Engineer: A loop tryptophan stands out at this site on UPF0260 protein ECA2365 from Pectobacterium atrosepticum, along with a short strand and an acidic loop.

The target is: MTERPFWQQKTLSEMSDDEWESLCDGCGQCCLHKLIDEDTEEIYFTNVACNQLNIKSCQCRNYEKRFEYEPDCIKLTRENLLTFNWLPATCAYRLVHEREDLPQWHPLVCGTKTEMHRERISVRHIAVRESEVVDWQDHILNKPGWAR

The starting 76-residue minibinder is: NYYREIAERIVDEMEREMRRYFKVRMSERLKERLIRLFEEAMSEEDEEERREVIEELVKLLNRILERLMELMFENQ

Modelled complex:
Amino acid sequence: MTERPFWQQKTLSEMSDDEWESLCDGCGQCCLHKLIDEDTEEIYFTNVACNQLNIKSCQCRNYEKRFEYEPDCIKLTRENLLTFNWLPATCAYRLVHEREDLPQWHPLVCGTKTEMHRERISVRHIAVRESEVVDWQDHILNKPGWAR
Amino acid sequence: NYYREIAERIVDEMEREMRRYFKVRMSERLKERLIRLFEEAMSEEDEEERREVIEELVKLLNRILERLMELMFENQ
């Protein structure tokens, strides 16, 4: 009876704009800044989020005009997706590109974002705003699988 | 001073590009180290000391670039 969902049937390039936008789970992980530390010269992921991110909802406050307020904001497109290999392992754009299925907590699969938050996928429980940061080294994450 | 201001602008622009393409920032200590190296490279009058500063600067820049490239290609 039920046909396979669009993300199992279509490549990213075949999707409509509405289908493309629906793939984003709203986790907020790509809004987190990374840090190169002088002492180790390694890149660390942090819990510091872009100021435009609503920490509770994990949604951008001005999504349509986000580039006007955050010129450093990243716009994922079908054309530039491969240049962002640092996206989280749970990102639907990455999963579909690699021909993997969406996780059970994904809003398209379960109908709600509640499971994503309960599974600790979103930044809701850890993120702080960039303007609140005193010492960036205090915000380094020690969860290796989080952004990978 | 004049060379310090130029060095600060160079490092700020570098960080801006790193944020834009990688969402990576430099710690304040790393920024200060780069600023001092750029400033010394532009202002040091002794040729041998200037060459040593430039060599250290190039090595640091190469390590930063290497970390950024690893971020792009080592997504396992």

Analyst: Every structure and binding effect here is computed, not measured. Binder V24 and R25 lie along the target strand from K34 to I36, while binder K23 and L71 touch that tryptophan, W86. Each design modifies the incumbent, the best binder so far.

Engineer: Do Y21L and S27T compromise binding relative to the start?

Analyst: Yes, predicted binding weakens, so both are dropped. Binder T27 keeps serine's backbone pairing with target I36 but loses its hydrogen bond to target E38. Binder position 21 only grazes the target either way, though neither substitution is isolated.

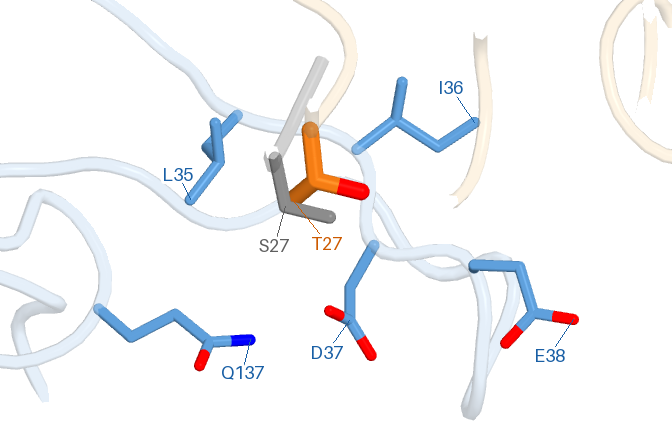
S27T near target I36, D37 and E38, with the old side chain gray, the new orange and target residues blue. In every panel, a dashed line is a polar contact in that particular model; the text follows the consensus of the predictions, so the two can differ.

Engineer: Is R19I affinity-enhancing, affinity-reducing or neutral?

Analyst: Affinity-enhancing in the prediction, and it carries forward. Isoleucine still rests against target D72 but gives up arginine's salt bridge to it. The contacts don't explain the gain.

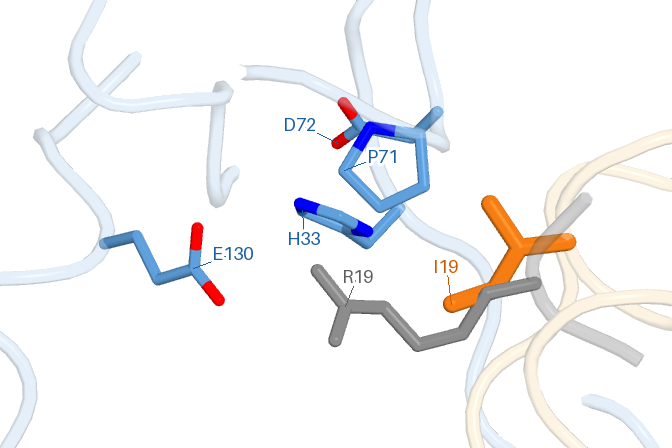
R19I beside target P71 and D72.

Engineer: What consequence do R25M and L60Y have for binding?

Analyst: Predicted binding strengthens, and both join the incumbent. Binder M25 loses the salt bridge to target E130 but keeps the strand pairing and the packing against target H33 and W136, rings that suit a flexible nonpolar chain. In the binder's third helix, L60 only brushes target E41, whereas the larger tyrosine rests on target T40. Either could be responsible.

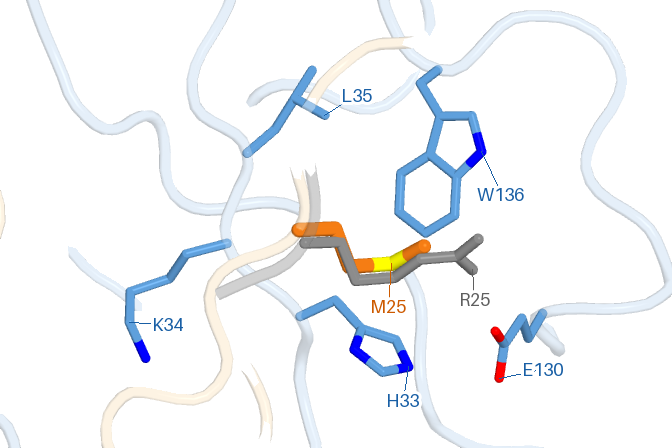
R25M among target H33, E130 and W136.

Engineer: Do I64M and F73Y compromise binding?

Analyst: No, the design is predicted to match the incumbent, which stays. In the third helix, binder M64 settles against target I36 and T40, which isoleucine only skims. Neither ring at binder position 73 makes lasting contact.

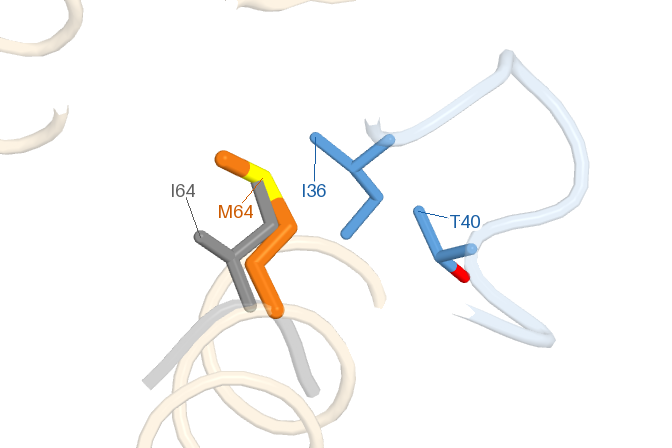
I64M beside target I36 and T40.

Engineer: How would you classify K23Q with E70K?

Analyst: As affinity-reducing, by prediction. The binder's loop residue K23 lies against target C31, L32, H33, I74 and W86. Glutamine packs against only C31 and H33 of these, adding a hydrogen bond to the histidine. Binder position 70 has no stable contact before or after, but its charge reversal could still matter.

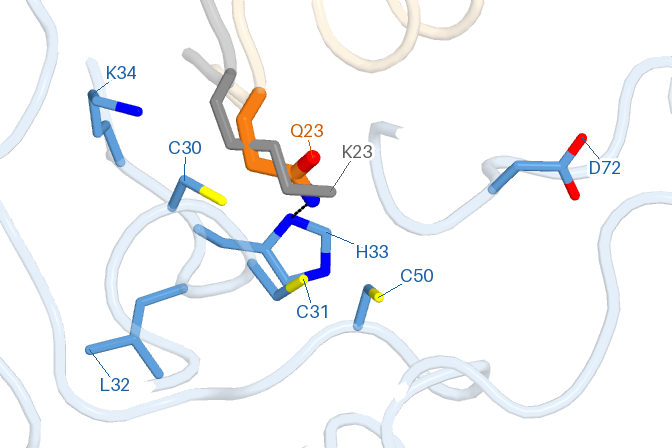
K23Q near target C31, L32 and H33.

Engineer: What does R63H do to binding?

Analyst: Predicted binding is about unchanged, so arginine stays. Histidine at this third-helix position keeps a hydrogen bond to target T40 and loses the salt bridge to target E41, suggesting that bridge is dispensable.

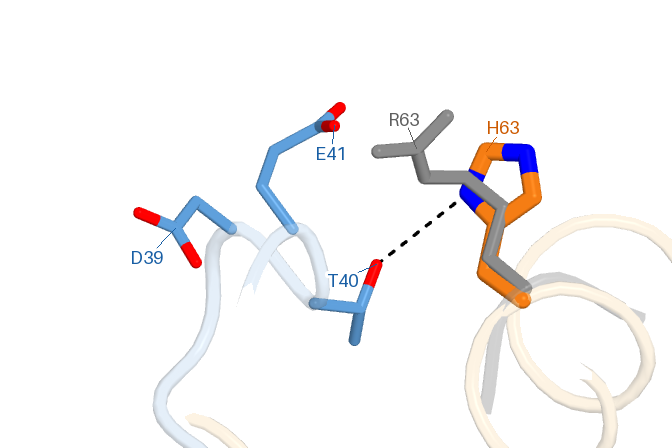
R63H beside target D39, T40 and E41.

Engineer: Does R63N compromise binding?

Analyst: Yes, modelled binding is weaker. Asparagine hydrogen-bonds to target T40 and lacks the bridge to target E41, but so does histidine. The difference may lie elsewhere, perhaps in binder R33 losing its salt bridge to target E38.

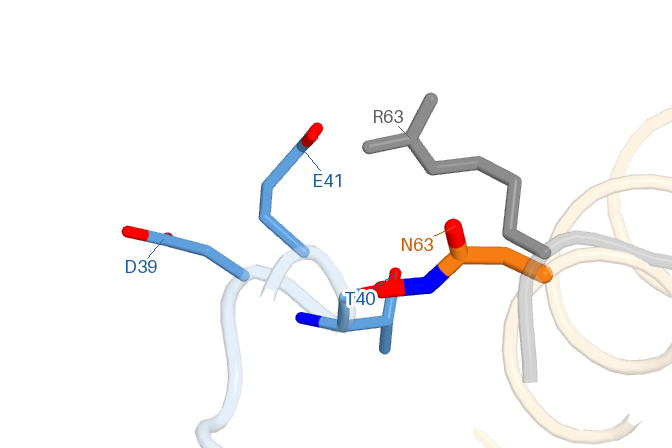
R63N beside target D39, T40 and E41.

Engineer: How do you classify Y21Q with F22L?

Analyst: Strongly affinity-reducing, as computed. In the incumbent, these first-helix residues make backbone hydrogen bonds to target W86 and K34, respectively. The new design cannot be placed reliably. The rings may help seat that backbone, but their separate roles are unresolved.

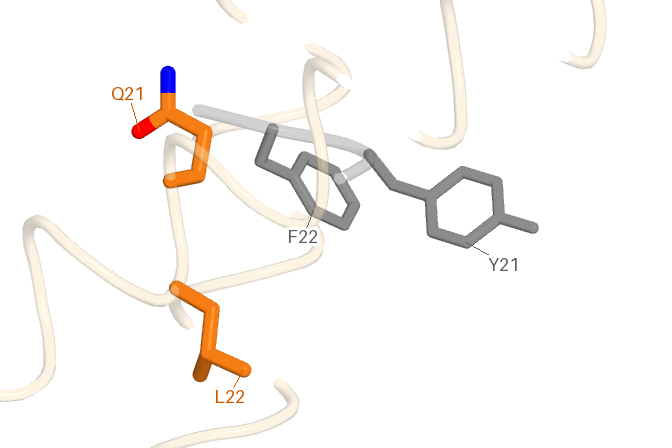
Y21Q and F22L, with the old binder laid onto the new pose.

Engineer: What follows from K23M and L30T?

Analyst: Predicted binding becomes much weaker, and the binder sits differently. Its residue 23 pairs with target I36 instead of K34, a shift along the strand. In the second helix, binder L30 lies against target I36, D37, E38 and T40, whereas threonine just hydrogen-bonds to E38. Losing that nonpolar bulk may contribute.

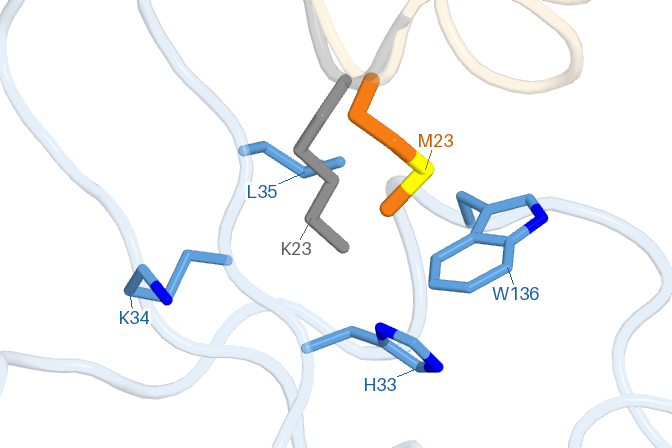
K23M near target H33, L35 and W136, with the old binder laid onto the new pose.

Engineer: Do R67A and M72A compromise binding?

Analyst: No, computed binding matches the incumbent's, and neither is kept. Binder R67 stretches across target I36 and T40 through I43, while alanine touches only I43. Binder residue 72 moves its backbone hydrogen bond from target N85 to T83. Both long third-helix side chains seem expendable, unless their effects cancel.

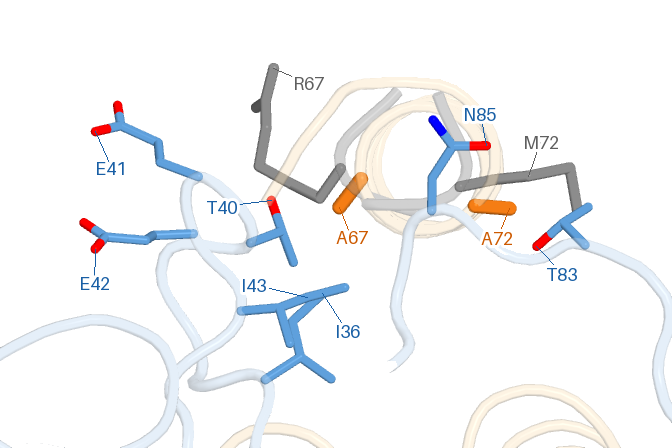
R67A and M72A with target T40, I43, T83 and N85.

Engineer: Which class fits S27I with N75W?

Analyst: Affinity-reducing, by a large predicted margin. Binder S27 hydrogen-bonds to target I36 and D37, binder N75 has no settled contact, and the new design finds no dependable pose. Isoleucine lacks serine's hydroxyl and may crowd the loop, though tryptophan could share the blame.

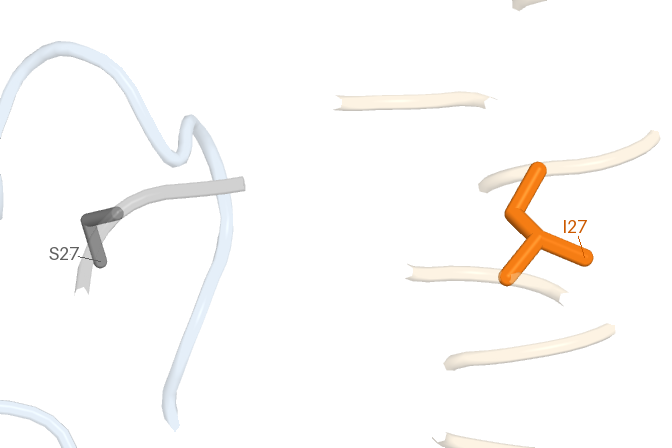
S27I, with the old binder laid onto the new pose.

Engineer: What consequence does K23Q have when paired with M72A?

Analyst: Predicted binding becomes slightly stronger, and both carry forward. Binder Q23 packs less broadly than lysine, but its amide suits hydrogen bonding, here with target H33 and the backbone of target I74. Binder A72 leaves target N85 to bond with and rest on target T83. Each substitution has fared differently with another partner, so neither earns sole credit.

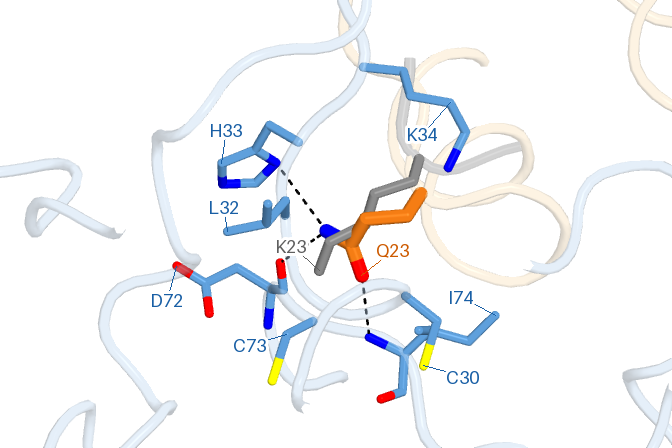
K23Q among target H33, K34 and I74.

Engineer: Do F22I and L30N compromise binding?

Analyst: Yes, severely in the prediction. Binder F22 leans on target W86, and binder L30 covers target I36 and the acidic loop. With both replaced, no trustworthy pose emerges, possibly because the ring and the leucine support opposite ends of the paired strand.

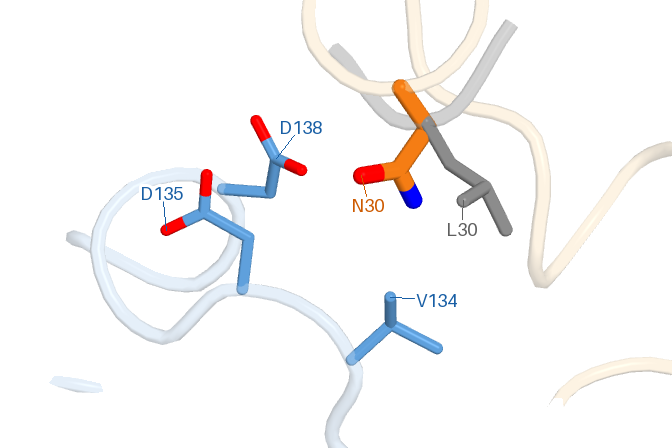
L30N near target V134, D135 and D138, with the old binder laid onto the new pose.

Engineer: How would you classify M25R with F73Y?

Analyst: Neutral for predicted affinity, so the incumbent stays. Binder R25 regains the bridge to target E130 with the same packing and pairing, and binder Y73 keeps phenylalanine's contacts with target T83 and N85. This hints that L60Y drives the earlier gain, without proving it.

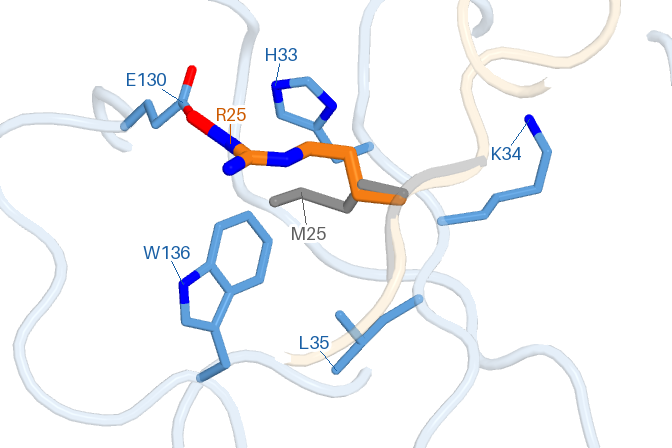
M25R among target H33, E130 and W136.

Engineer: What do F22Y and Q23Y do to binding?

Analyst: It is expected to weaken. Binder Y22 adds packing against target L82, and binder Y23 against target C31, L32 and C50, but glutamine's hydrogen bond to target I74 disappears. Binder R67 also loses its bond to target T40, so the added bulk may disturb the wider fit.

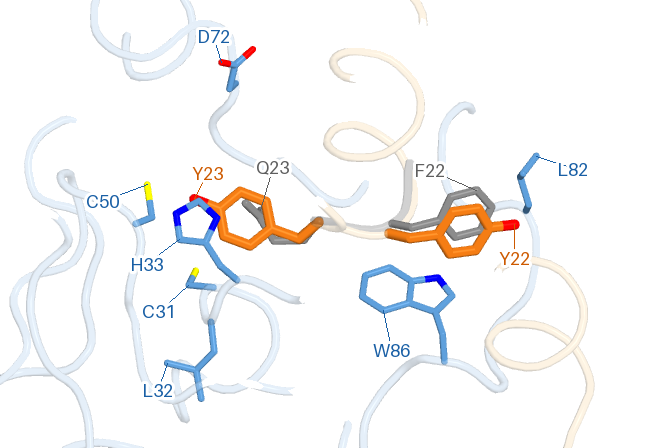
Q23Y and F22Y with target H33, C50, L82 and W86.

Engineer: Do F22S and S27N compromise binding?

Analyst: Yes, modelled binding falls sharply. The design removes both the ring that meets target W86 and the serine that bonds to target D37. Its placement is too uncertain to read new contacts.

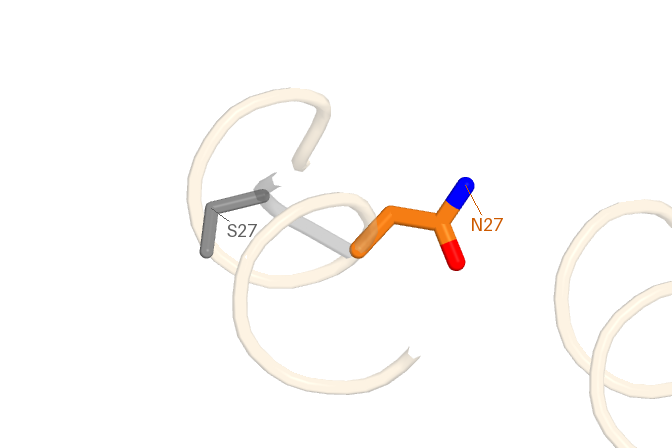
S27N, with the old binder laid onto the new pose.

Engineer: Which class fits F22S with R29N?

Analyst: Strongly affinity-reducing, by prediction. Binder S22 keeps the backbone bond to target K34 but loses target W86, and neighbouring binder Q23 loses its hydrogen bonds to target H33 and I74. Binder residue 29 touches target E38 either way, making the missing ring the likelier cause.

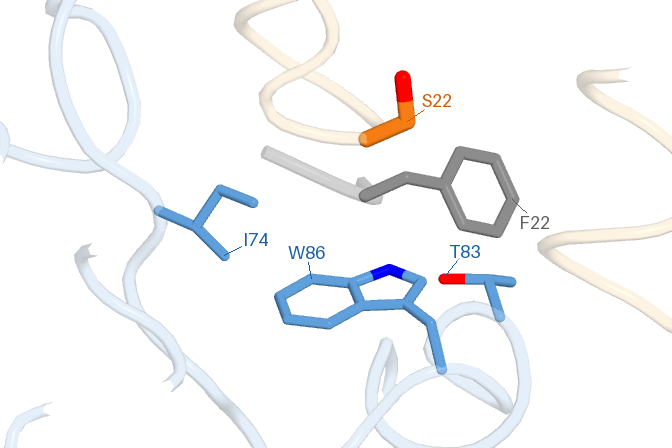
F22S near target I74, T83 and W86.

Engineer: What consequence does S27T have alone?

Analyst: Predicted binding becomes far weaker. The pose changes, with binder T27 bonding to target E41 instead of I36 and D37. Threonine keeps a hydroxyl, so its extra methyl branch probably fits poorly where the strand ends.

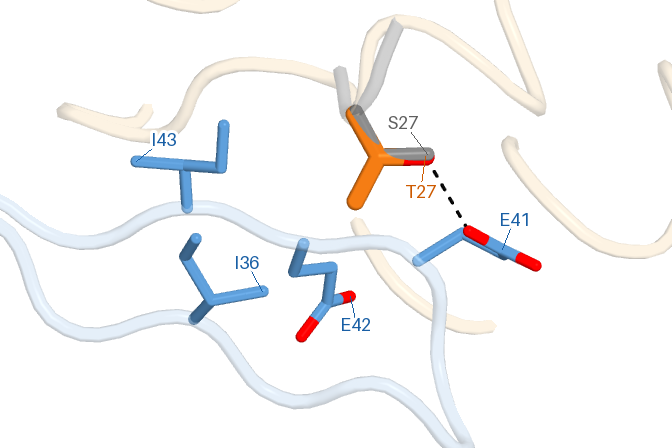
S27T near target I36, E41 and I43, with the old binder laid onto the new pose.

Engineer: Which design is best overall?

Analyst: The one carrying R19I, K23Q, R25M, L60Y and M72A. It is predicted to bind far better than the start, with moderate confidence in its interface.

Its sequence is: NYYREIAERIVDEMEREMIRYFQVMMSERLKERLIRLFEEAMSEEDEEERREVIEELVKYLNRILERLMELAFENQ

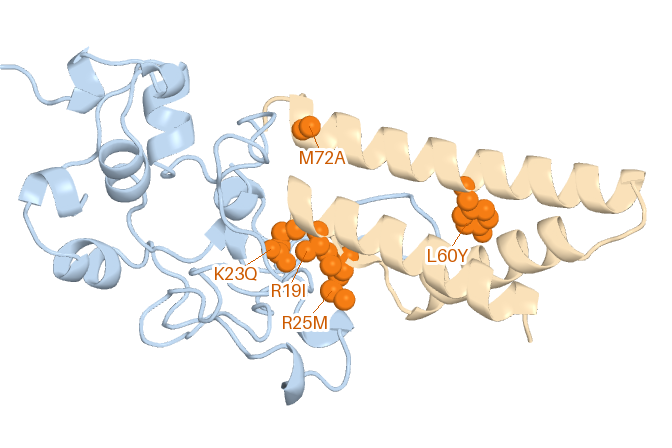
The final complex, with the target pale blue, the binder pale orange and side chains that differ from the start as orange spheres.

Engineer: What does this target want from a binder?

Analyst: The predictions favor backbone pairing from binder positions 23, 25 and 27 to target K34 and I36. Along that binder stretch, they favor a small serine at 27, a long methionine or arginine at 25 against target H33 and W136, and, narrowly, glutamine at 23 when 72 is alanine.

Paired substitutions also point to binder F22 against target W86, binder L30 over target I36, and binder Y60 on target T40. Binder V24 and L71 supply nonpolar packing but go untested. Salt bridges from binder positions 19, 25 and 63 appear optional, and isoleucine does better at 19.

The predictions disfavor branched or larger residues at binder position 27 and asparagine at 63. Less certainly, they also disfavor losing the ring at 22 or putting a small polar residue at 30.